# Refining a minibinder against repressor protein CI

The target is repressor protein CI, possibly just one domain of it: MARTELTPQDKEYKKIISSRLNDLLSRSGRKQIDITRSVGIPASTLTGYFKGTRLPSPKNVEKLAEYFNVEKSDIDPRFGRDPKEDDEKPLTRNQKLIAYSIDPDISDEERQAIIEMVQAAKKFRRRI

The starting design is a helical minibinder of 83 residues: SREELRALLRELRRHAMEAVRDSPEAAEYASHLLDDFSEFAFDAAAGRGSPEDMEFYVFEFARLLRGSLAAKRAFIRVLEAIQ

All structures and effects described here come from computational prediction, and real binding may differ.

The binder's helix 2 runs along target R54, L55, S57 and K59. In helix 3, binder F56 rests against target P58, R78 and F79, while binder M54 and V58 reach the target helix bearing M117, A121 and F124. Helix 4 lies along that same target helix, and salt bridges surround these nonpolar contacts. Mutations always refer to the binder, and each trial is compared with the current lead, initially the starting design.

## 1. E18R/F59G/I76P

Where E18R/F59G/I76P is made, predicted affinity slips. Binder I76 lies against target A113, E116 and M117, whereas proline reaches only M117. Positions 18 and 59 have little or no target contact either way. Proline and glycine both tend to destabilize helices, a plausible cause, though no single mutation can be blamed.

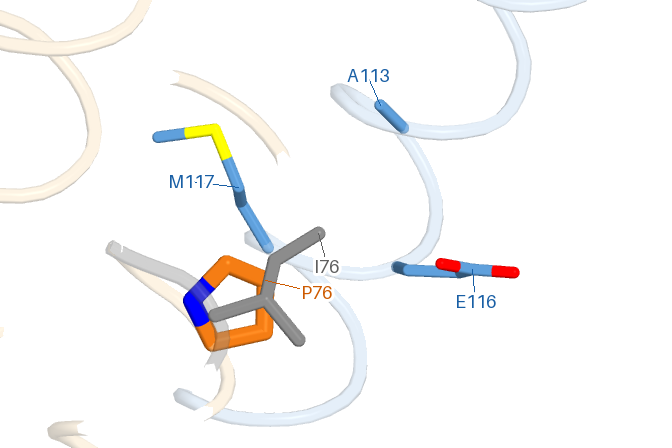
I76P beside target A113, E116 and M117, with the old side chain gray, the new one orange and target residues blue. Here and below, any dashes link polar atoms that lie close in one sampled model; a bond that most other predictions lack is treated as absent in the text.

## 2. D53Y

If D53Y is made, binding is likely to be better. The aspartate offers just a salt bridge to target K72. Tyrosine lies against target P58, K72 and F79 and hydrogen-bonds to E62, so this site seems to suit a ring with a polar tip. D53Y joins the current lead.

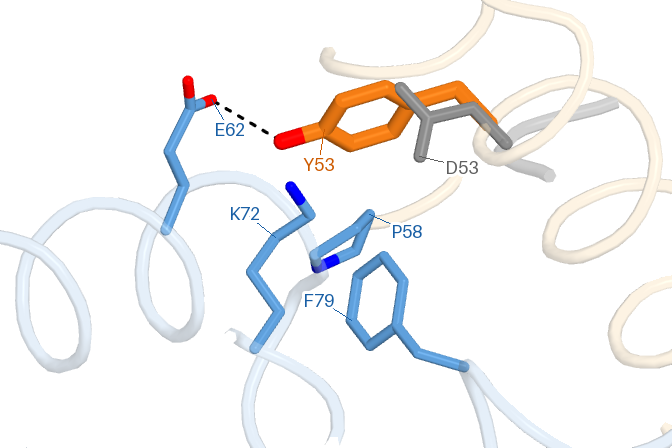
D53Y with target P58, E62, K72 and F79.

## 3. K72P

The computed binding call for K72P is a loss. Binder residue 72 still touches target A113, I114 and M117 but gives up its salt bridge to E110. Proline also lacks the backbone NH that a helix uses for hydrogen bonding, so it may distort helix 4.

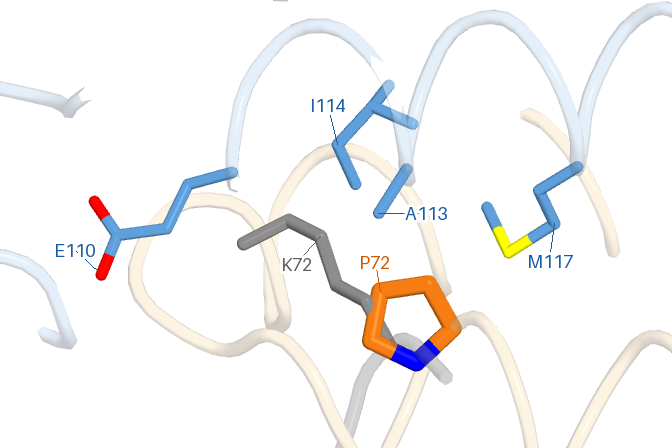
K72P with target E110, A113, I114 and M117.

## 4. D22L/G67Y/L69R

D22L/G67Y/L69R is predicted to be unfavorable for binding. Tyrosine 67 trades glycine's backbone hydrogen bond to target E110 for contact with E109. Arginine 69 loses leucine's hold on both glutamates and forms no steady salt bridge, despite its complementary charge. Leucine 22 newly reaches target M1. The disturbed approach to helix 4 may explain the loss.

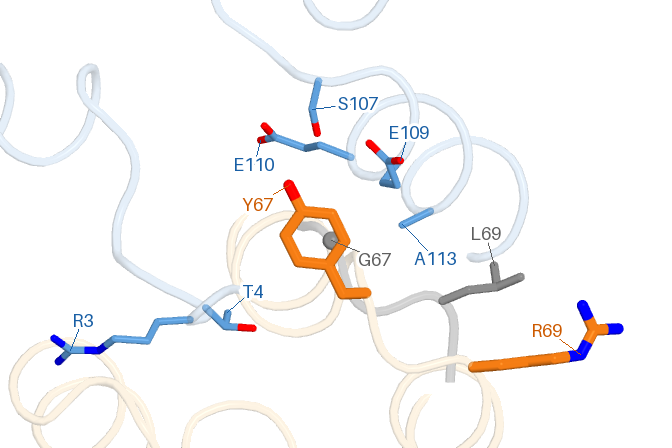
G67Y and L69R near target E109, E110 and A113.

## 5. D22N/F40V/L79M

With D22N/F40V/L79M, modelled affinity falls. Valine 40 no longer reaches target F124, and methionine 79 keeps target A120 but loses M117. Position 22 stays clear of the target. Thinner coverage of this nonpolar target helix is a likely cost.

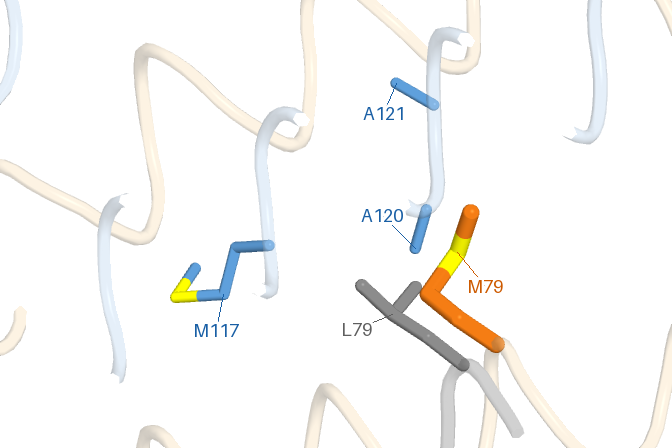
L79M with target M117, A120 and A121.

## 6. P51Y

If P51Y is made, binding is likely to be comparable. Proline touches target F124 and R125. Tyrosine keeps R125, reaches A121 and K122, and hydrogen-bonds to D82, but binder E55 loses its salt bridge to R125. The changes may cancel, and the current lead stays.

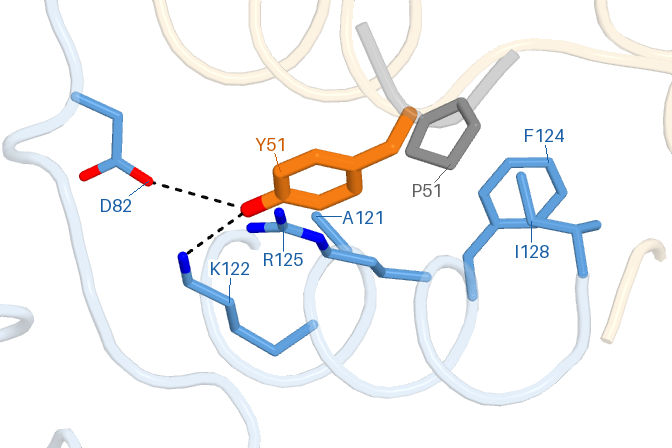
P51Y with target D82, A121, K122, F124 and R125.

## 7. Y29D/K72M/I76L

The predicted call for Y29D/K72M/I76L is a gain. Aspartate 29 exchanges tyrosine's contacts with target L55 and R78 for a salt bridge to K14. Methionine 72 covers target E110, A113, I114 and M117 without lysine's salt bridge, and leucine 76 keeps isoleucine's partners.

Both new helix 4 residues favor helices and suit a largely nonpolar surface, but the credit cannot be divided among the three mutations. The result does suggest that proline's backbone, more than the missing charge, was the trouble in trial 3. All three mutations are carried forward.

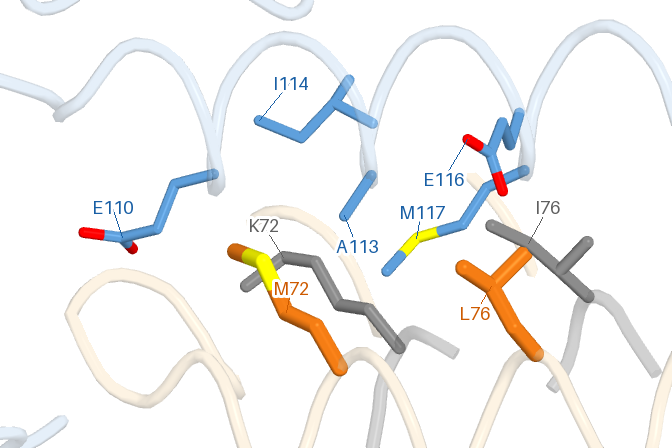
K72M and I76L with target E110, A113, I114, E116 and M117.

## 8. P51A

P51A is evaluated as favorable for predicted binding. In the current lead, proline touches target F124, R125 and I128, while alanine keeps only R125. Elsewhere, binder F56 and F59 gain contact with target R93. The local contacts do not explain the gain, though alanine may let helix 3 settle differently. P51A enters the current lead.

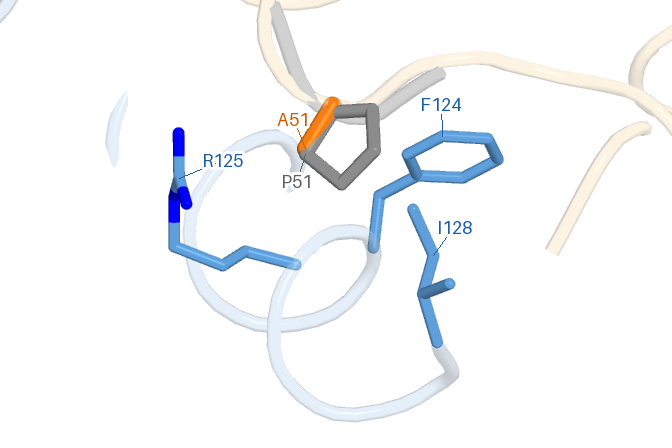
P51A with target F124, R125 and I128.

## 9. A51G

Where A51G is made, expected affinity drops. Alanine rests against target R125, but glycine only grazes F124 and R125, and binder F56 and F59 lose target R93. Removing the methyl group probably costs both contact and helix stability.

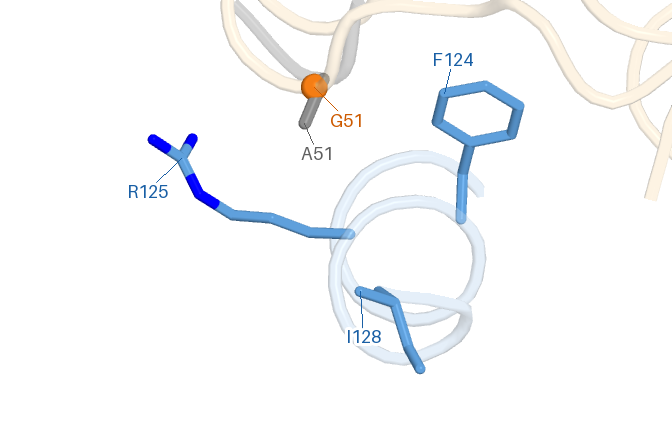
A51G with target F124, R125 and I128.

## 10. F40Y/A51I/R63Q

With F40Y/A51I/R63Q, binding is likely to be poorer. Tyrosine 40 makes only marginal contact with target F124, although isoleucine 51 now reaches that ring. Glutamine 63 gives up arginine's contact with target L6 and its salt bridge to D10, forming a backbone hydrogen bond to R3 instead. The changes at 40 and 63 are both plausible causes.

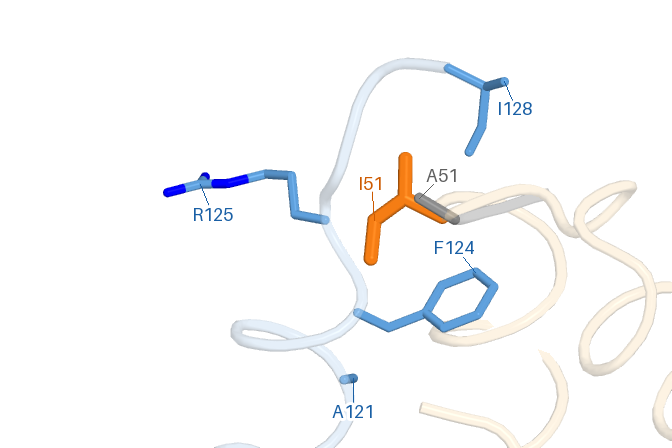
A51I with target A121, F124, R125 and I128.

## 11. D36Y/Y53E/R66H

The modelled call for D36Y/Y53E/R66H is a loss. Tyrosine 36 replaces a salt bridge to target R54 with hydrogen bonds to R54 and the L55 backbone. Glutamate 53 pairs with target K59 but loses the hydrogen bond to E62, and binder E39 loses its own pairing with K59. Histidine 66 still touches target D103, without arginine's salt bridge or its contacts with R3 and I106. Any of these could contribute.

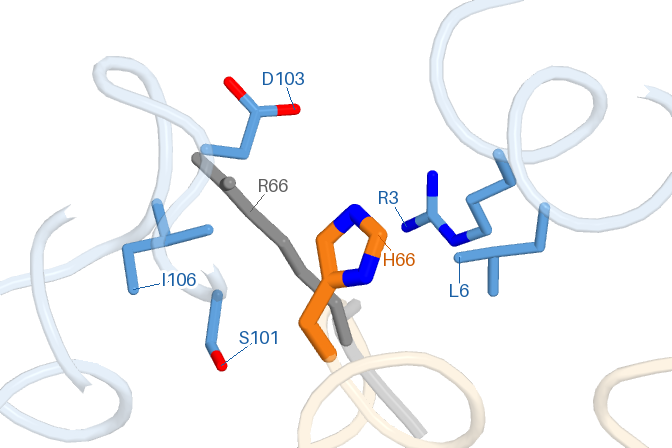
R66H with target R3, D103 and I106.

## 12. A19L

A19L is predicted to be neutral for binding. Alanine's backbone hydrogen bond to target R3 gives way to a glancing contact, while binder S23 gains a hydrogen bond to the backbone of target T4. The larger side chain seems to find little to hold here, and A19 stays.

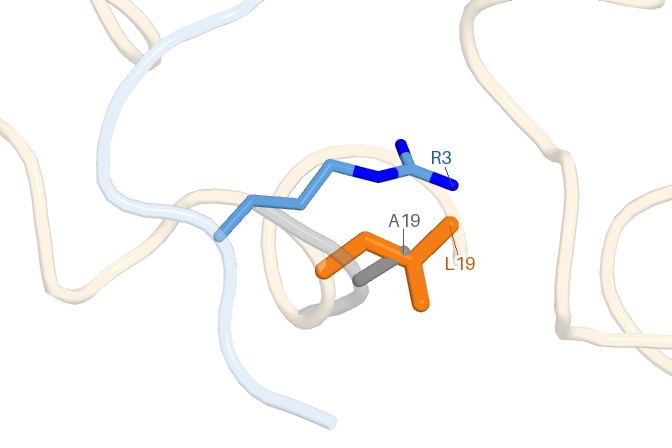
A19L beside target R3.

## 13. R63K

Where R63K is made, predicted affinity is preserved. Lysine loses contact with target L6 but keeps the salt bridge to D10, suggesting that positive charge matters more here than arginine's shape. The current lead retains R63.

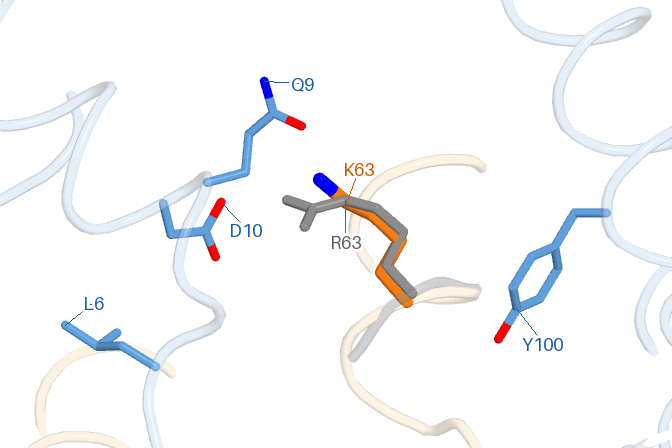
R63K with target L6, Q9, D10 and Y100.

## 14. A44Q/F56R/L76M

If A44Q/F56R/L76M is made, binding is likely to be far poorer. Arginine 56 keeps target P58, R78 and F79 and pairs with D76, but it loses R93 and brings positive charge close to R78. Glutamine 44 loses a backbone hydrogen bond to target R127 and most of its contact with F124, while methionine 76 loses target A113. Repulsion at 56 is a reasonable suspect, though this trial does not isolate it.

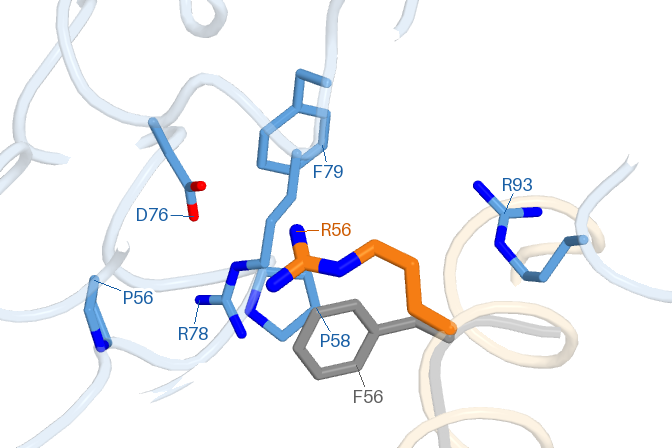
F56R with target P58, D76, R78, F79 and R93.

## 15. E52D

The computed call for E52D is no change. The shorter acid switches its salt bridge from target K72 to R125. One pairing apparently serves as well as the other, and E52 stays.

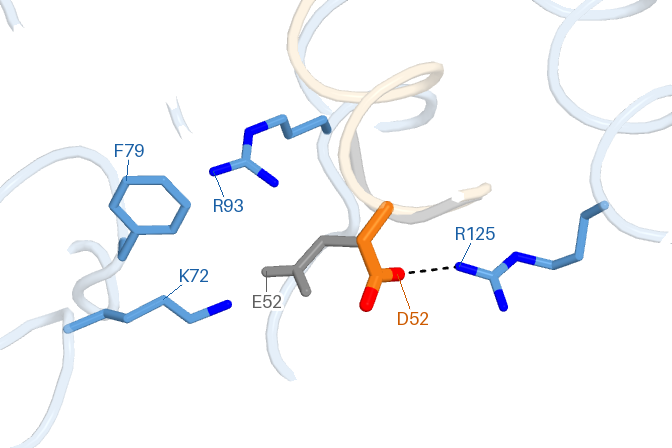
E52D with target K72 and R125.

## 16. F56V

F56V is evaluated as unfavorable for predicted binding. Valine still touches target P58, R78 and F79, but both it and binder F59 lose R93. A small branched side chain probably cannot replace a flat ring among these aromatic and arginine neighbors.

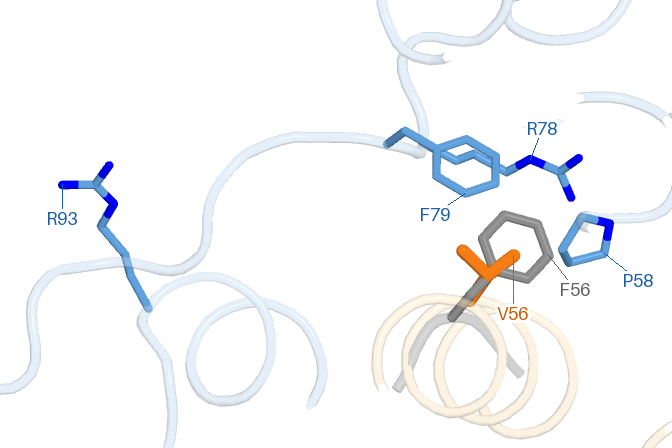
F56V with target P58, R78, F79 and R93.

## 17. F56L

Where F56L is made, predicted affinity falls sharply. Leucine also keeps target P58, R78 and F79 while losing R93, suggesting that hydrophobicity alone is not enough here. The contacts do not explain why it fares worse than valine. F56 is retained.

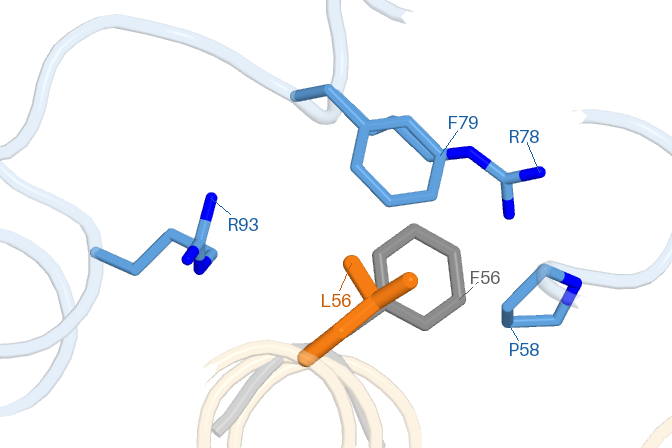
F56L with target P58, R78, F79 and R93.

## The resulting design

The best design comes from trial 8 and carries Y29D/P51A/D53Y/K72M/I76L. It is predicted to bind far better than the starting design, with a confidently modelled interface.

Its sequence is: SREELRALLRELRRHAMEAVRDSPEAAEDASHLLDDFSEFAFDAAAGRGSAEYMEFYVFEFARLLRGSLAAMRAFLRVLEAIQ

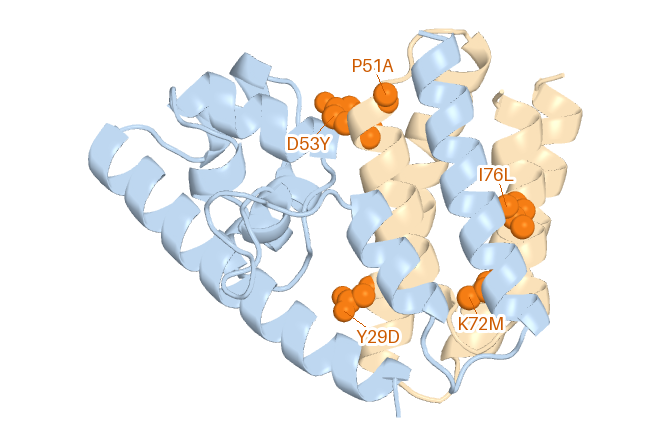
The final complex, with the target pale blue, the binder pale orange and side chains that differ from the start as orange spheres.

## What this target wants

The predictions favor aromatic residues on binder helix 3 around target P58. Phenylalanine at 56, among target R78, F79 and R93, outperforms every replacement tried. Tyrosine at 53 adds ring contact and a hydrogen bond to target E62. At 51, alanine is preferred to proline or glycine, and tyrosine offers no advantage over proline.

Along the target helix from A113 to F124, the favored design presents nonpolar side chains: F40, M54, V58, M72, F75, L76 and L79. Binder G67 and L69 meet target E110 just before this stretch. The evidence for keeping these residues comes mostly from combined mutations, and some are untested.

Around that core, the modelled interface pairs binder acids at 29, 36 and 39 with target K14, R54 and K59, and binder R66 with target D103. Either arginine or lysine serves at 63, opposite target D10, and either acid serves at 52.

The predictions argue against proline within helix 4, glycine at 51 and aliphatic replacements for F56. Less certainly, they also argue against positive charge beside target R78 and against losing contact with target F124.